Tuning an antibody against a Thermotogales peptidase MA-like protein

The starting design is an antibody Fv that sits on a mostly helical surface of its target, a peptidase MA-like domain-containing protein from Thermotogales. All structures and changes in binding here are computed, not measured.

Target sequence: MGVRILNDLPEIAVHNIQEFLLETGLTLPPTPVVIYEAESLDEFHRLTGKPYSIGGVYSDFQIVIQPVQILKRKGVFIQVLTHELLHWILYGLEEKYQEPLISWWLGLRKDESFTHYLDLNYNGDLALFVRLHWKDQRIPPR

Starting design: VH: QVQLVQSGAEVKKPGASVKVSCKAFGYTFTRYWIHWVRQAPGQGLEWVGWIIPLTGDTRYAQKFQGRVTMTRDTSISTAYMELSRLRSDDTAVYYCARAPPASPQEFDSWGQGTMVTVSS VL: DIQMTQSPSSVSASVGDRVTIACQASQYVYGYLNWYQQRPGKAPQLLIYAASNLQSGVPSRFSGSGSGTDFTLTINSLQPEDFATYYCQQGLSLPFTFGGGTKLEIK

In silico complex, binder last:
């Protein structure tokens, strides 16, 4: 298959996940995620259909990332891994908000528009935003 | 629009302590890590430590362990660094800087610096 | 601790010149290498992160390259505002450490 399961999370990624859960009021999803490390860039592309500029993909409780050594050479291993883990945590959030929220929260781009939107419409309350935009509001985030 | 504003210059005697403040503007204070970096006159940059504002967790460079304390007050978006038992080679400009949560090594915005002079 | 060695310590150049600044880590740091610009009397500003990525707002005349232990900052077509001191910084392991700086002066 050309992949292997990544069982240990870097300390920084664990910290990021814990902080994100605190700020959003979420709990971990009831379905665990499996993290696959592709054996090569070619295998990553074959499995995901994504260009080499994409370091990882989350879909349906699975994460596929490029080889860890390659992500480290790019200086983005923890950033990529954490990004995909946040998609997993946000599994119930309306799709259109996932990428903007994650990119903003991780500081990947200077996206002042989401901060402004959150301040104006939710008084900066991230937990309220997440709760109100969960696909089925009768099933609250944990 | 992101801005870190530090407290004013300090002159101290050897053996004293100094507490420098760093107030954050234009972003959510608890989302970014805060570092302290110092620069002795005419010298390069030296990392002192970090604080995670949401949790208060800290990590210090070994040479400052036992003399530095980093704290924060999230209600006013302000970080603090206190350095005790000052000596003349602690004379430096002290900067605060923020870093993204998944890239704590990237100091993407800096305060203006606080000059701390230690002389007898 | 990972030692960062910059060369040259200073360089004189004219507006419009191309300048390269080298940075070497004492241990393998992968792509965890950042560059900062510090103008006289000012705080440092992040210029390049993860070896080769331009920070938002940084002009395209700046570029970074390298991986592992050897890194280069290149400035094409120098402008008057580029005369400053440049620092590399490794971000792989604590304590984070900086190079000694390269002062870029008007010739």

HC and LC mark the binder's heavy and light chains, each numbered sequentially. HC W33, I52 and L54 lie along the target helix spanning I12 to E23, and HC R59 forms a salt bridge with target E11. HC R31 rests on target W104 and W105, while CDR-H3 reaches target N16, Q79, W105 and L106. LC Y30, G31 and Y32 cover target K72, R73 and G75. Each variant is made from, and compared with, the best design so far.

1. Does HC R31K bind the target more tightly or more loosely than the starting design? Prediction: Far more loosely. The CDR-H1 arginine lies against target W104 and W105, and with lysine the antibody cannot be placed reliably. Lysine keeps the charge, so arginine's flat guanidinium group may be what suits these rings.

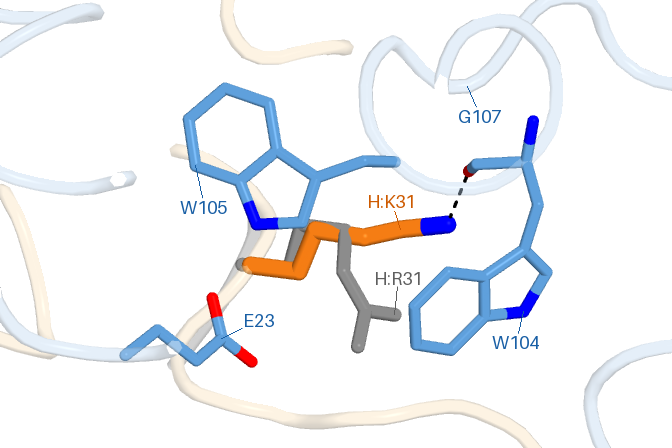
HC R31K, with the old side chain gray, the new one orange, and target E23, W104, W105 and G107 blue. In every panel, a dashed line is a polar contact in that particular model; the description keeps to bonds found in a majority of the models.

2. Would ordering LC Y32K give a better binder? Prediction: No, a much worse one. The CDR-L1 tyrosine presses against target K72 and G75, whereas the variant has no dependable fit. Losing the ring and putting a positive charge near target K72 could both hurt.

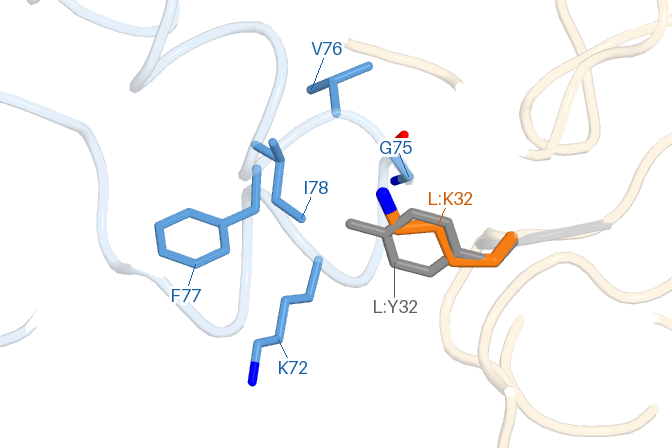
LC Y32K, overlaid on the earlier pose, with target K72 and G75 to I78.

3. Say we engineer LC Y32N into the binder: gain, loss or no real change? Prediction: A large loss. No clear binding position emerges. Asparagine is neutral and can hydrogen-bond, but is probably too short to cover target K72 and G75 as tyrosine does.

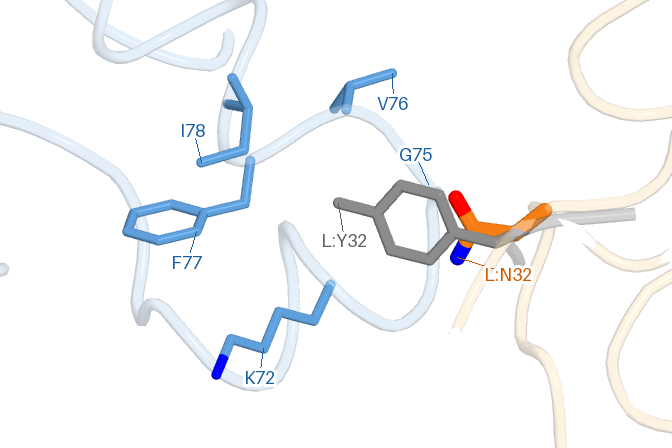
LC Y32N beside target K72, G75 and F77.

4. Is HC R31F a poorer binder than the starting design? Prediction: Yes, poorer. Phenylalanine still meets target W104 and W105 and also touches target E23. A flat side chain seems to preserve the fit better than lysine, though this ring offers neither charge nor hydrogen bonds to the nearby glutamate.

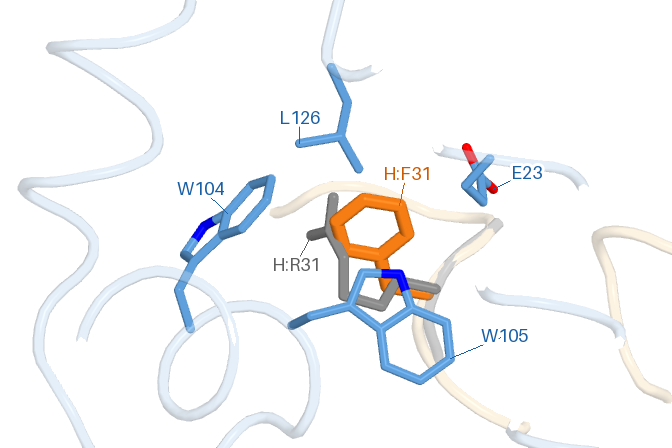
HC R31F among target E23, W104, W105 and L126.

5. Would HC R31G bind better or worse? Prediction: Much worse. Glycine leaves no side chain to lay against target W104 and W105, and the complex becomes uncertain. Added loop flexibility may contribute.

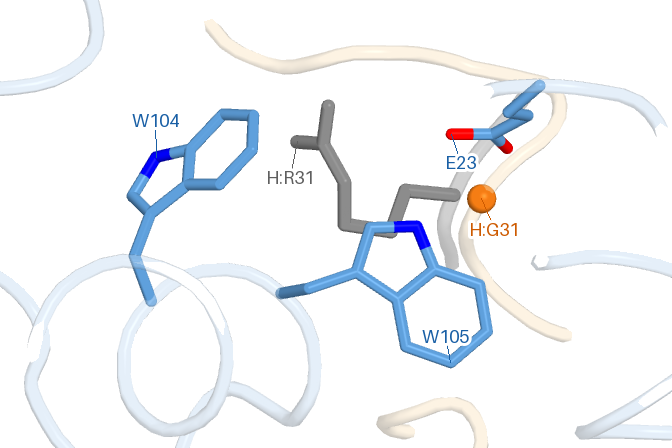
HC R31G with target E23, W104 and W105.

6. Does LC Y32L tighten or loosen binding? Prediction: It loosens it greatly. With leucine replacing the ring at target K72 and G75, no convincing arrangement is found. Charged, polar and aliphatic replacements all fall short, suggesting that the site depends on tyrosine's ring, its hydroxyl or both.

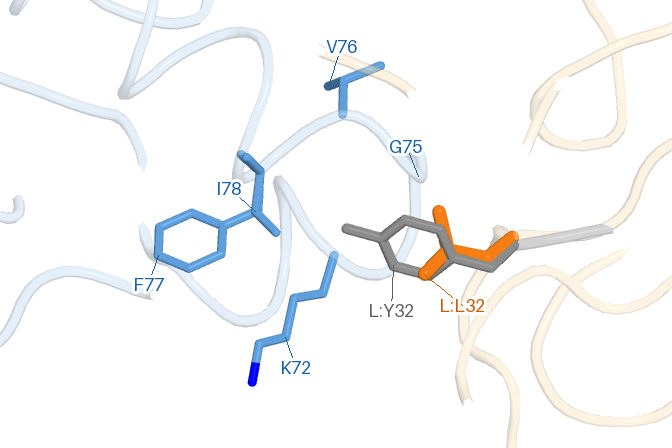
LC Y32L, superimposed on the earlier pose, near target K72, G75 and F77.

7. Would choosing LC Y30H improve the binder? Prediction: No, it makes it worse. This CDR-L1 tyrosine leans on target K72 and R73, while histidine reaches only K72. The smaller, more polar ring may be a poorer partner for these long, basic side chains.

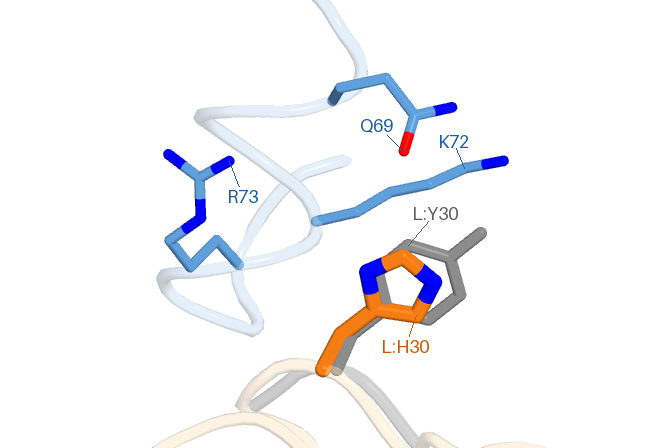
LC Y30H beside target Q69, K72 and R73.

8. Say we introduce LC Y30F + LC Y49F: gain, loss or no real change? Prediction: No real change. LC F30 touches target K72 but not R73, and framework position LC 49 gives up a faint contact with target R109. HC R31 gains a backbone hydrogen bond to target E19 and a salt bridge with target E23, while HC R59 loses its bridge to target E11. Both hydroxyls may be dispensable, or the changes may offset one another. The starting design stays.

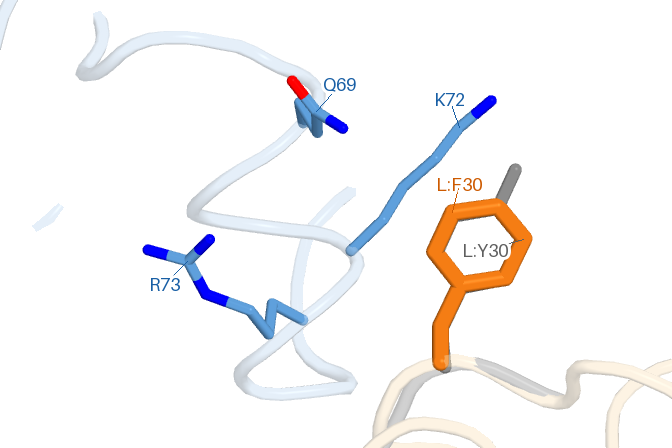
LC Y30F with target Q69, K72 and R73.

9. Is HC P100N a poorer binder than the best design so far? Prediction: No, a better one. The CDR-H3 proline only grazes target L106 and G107, whereas asparagine hydrogen-bonds to the L106 backbone. LC Y30 also reaches target Q69, though HC P101 leaves target W105 and L106, and HC S103 loses its hydrogen bond to target Q79. The new bond plausibly outweighs these losses, and the swap is carried forward.

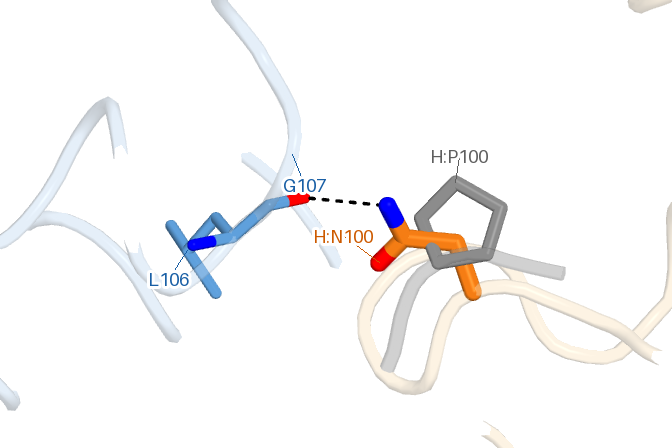
HC P100N next to target L106 and G107.

10. Would HC Q105P + LC Y32F bind better or worse than the best design so far? Prediction: Far worse. Beforehand, HC Q105 in CDR-H3 brushes target G75, and LC Y32 both covers target K72 and G75 and hydrogen-bonds to the target F77 backbone. Afterward, the antibody's placement is unclear. Phenylalanine cannot make that bond and proline could distort the loop, but neither swap can be singled out.

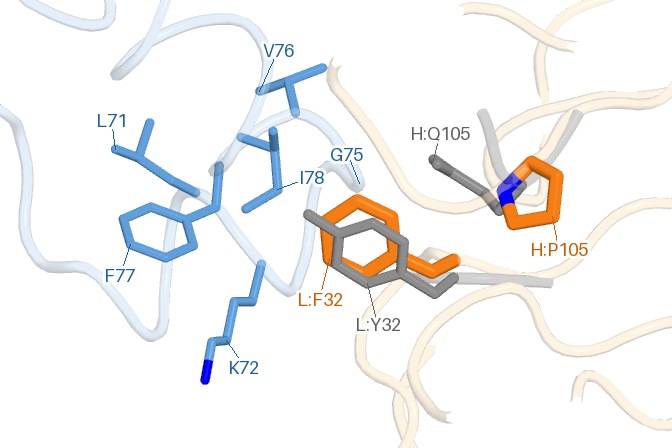
HC Q105P + LC Y32F, overlaid on the earlier pose, near target K72, G75 and F77.

11. Would ordering HC A102S + LC Y30W give a better binder? Prediction: No, a far worse one. HC A102 in CDR-H3 sits against target Q79, and LC Y30 against target Q69 and K72. The variant yields no trustworthy structure to compare. Serine's polarity, tryptophan's bulk or both could be responsible.

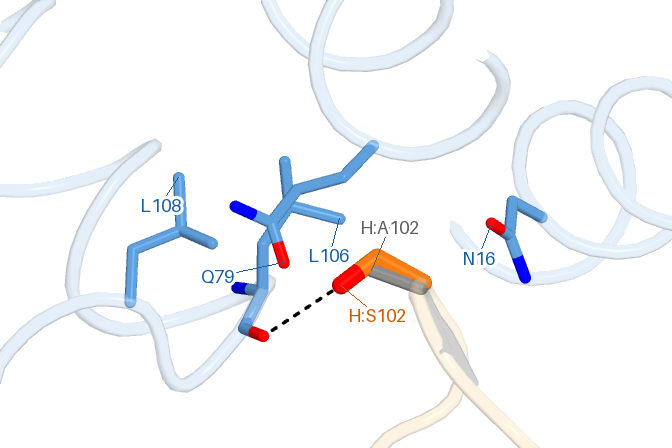
HC A102S among target N16, Q79, L106 and L108.

12. Say we build in HC A102D: gain, loss or no real change? Prediction: A large loss. Alanine fits against target Q79, while aspartate leaves the binding arrangement unresolved. A larger, charged group may be costly to bury near the target's leucines.

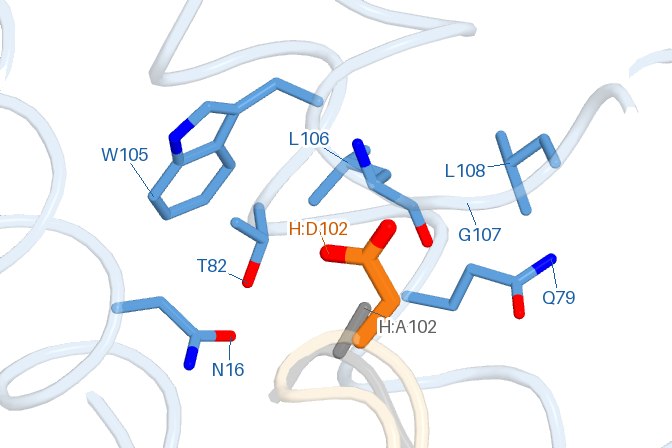
HC A102D, superimposed on the earlier pose, with target N16, Q79, T82 and W105 to L108.

13. Is HC P101N + LC L92D poorer than the best design so far? Prediction: No, it binds better. HC N101 keeps the proline's backbone hydrogen bond to target N16 and adds packing against target W105, and HC S103 regains its bond to target Q79. LC 92, in CDR-L3, makes no lasting target contact as either residue. The contacts point toward the HC swap, but its effect is not isolated. Both are carried forward.

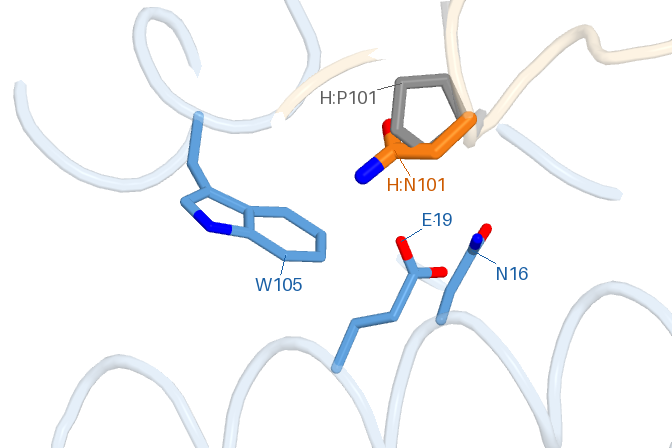
HC P101N beside target N16, E19 and W105.

14. Would HC N101R bind better or worse? Prediction: Better. Arginine retains the contacts with target N16 and W105, and adds a salt bridge to target E19 and a hydrogen bond to the W105 backbone. HC T55, R59 and A102 gain packing on target E19, E11 and Q79 respectively, while HC R31 and S103 lose hydrogen bonds to target W105 and Q79. Arginine's reach and charge appear to link two parts of the target surface, and the swap is kept.

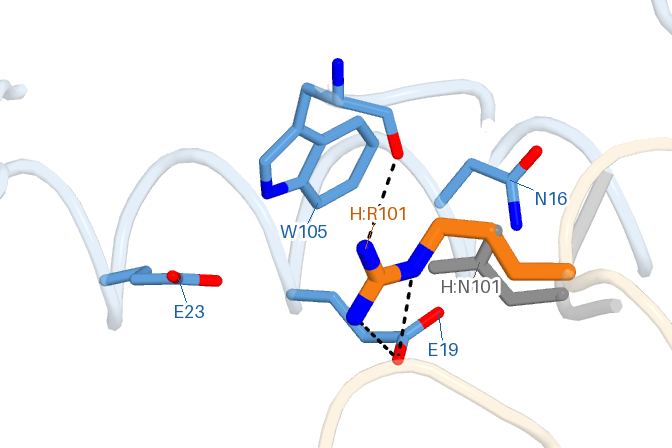
HC N101R with target N16, E19, E23 and W105.

15. Does HC I52P bind more tightly or more loosely than the best design so far? Prediction: More loosely. The CDR-H2 isoleucine spans target H15 and E19, but proline meets only E19. HC W33 trades its target E19 contacts for a hydrogen bond to target N16, and HC N100 loses its bond to target L106. New contacts from HC W50 to target I12 and from the HC L54 backbone to target E19 apparently do not compensate.

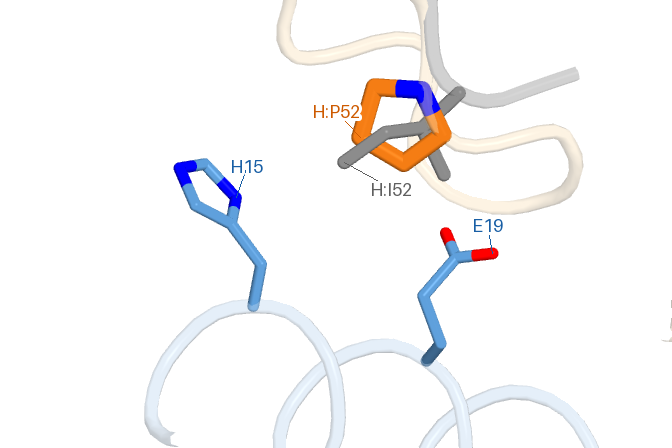
HC I52P against target H15 and E19.

The best design overall carries HC P100N + HC P101R + LC L92D relative to the start, and is predicted to bind far better than it.

Final design: VH: QVQLVQSGAEVKKPGASVKVSCKAFGYTFTRYWIHWVRQAPGQGLEWVGWIIPLTGDTRYAQKFQGRVTMTRDTSISTAYMELSRLRSDDTAVYYCARANRASPQEFDSWGQGTMVTVSS VL: DIQMTQSPSSVSASVGDRVTIACQASQYVYGYLNWYQQRPGKAPQLLIYAASNLQSGVPSRFSGSGSGTDFTLTINSLQPEDFATYYCQQGDSLPFTFGGGTKLEIK

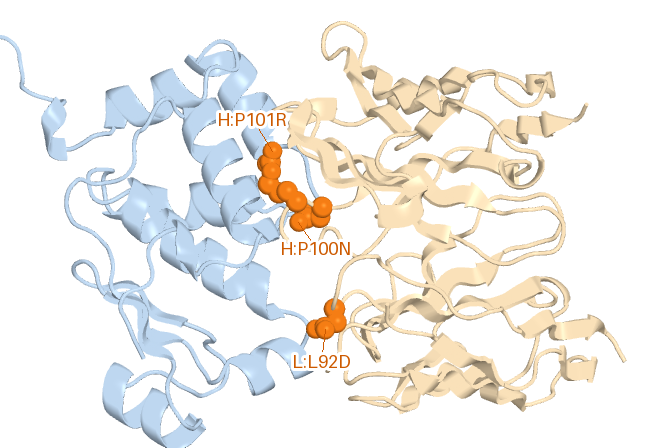
The final complex, with the target pale blue, the binder pale orange and side chains that differ from the start as orange spheres.

Against this target, the predictions favor polar side chains in CDR-H3 that reach specific partners: asparagine at HC 100 for the target L106 backbone, and arginine at HC 101 for target E19 and W105. They favor keeping small, nonpolar alanine at HC 102, arginine at HC 31 against target W104, and isoleucine at HC 52 on target H15 and E19. HC W33, L54 and R59 also line that helix, though no swap tests them.

On the light chain, they favor tyrosine at LC 32 and tyrosine, or perhaps phenylalanine, at LC 30, both against target K72. Any contribution from LC D92 is unresolved. They argue against replacing HC R31 or LC Y32, and against histidine at LC 30, aspartate at HC 102 and proline at HC 52.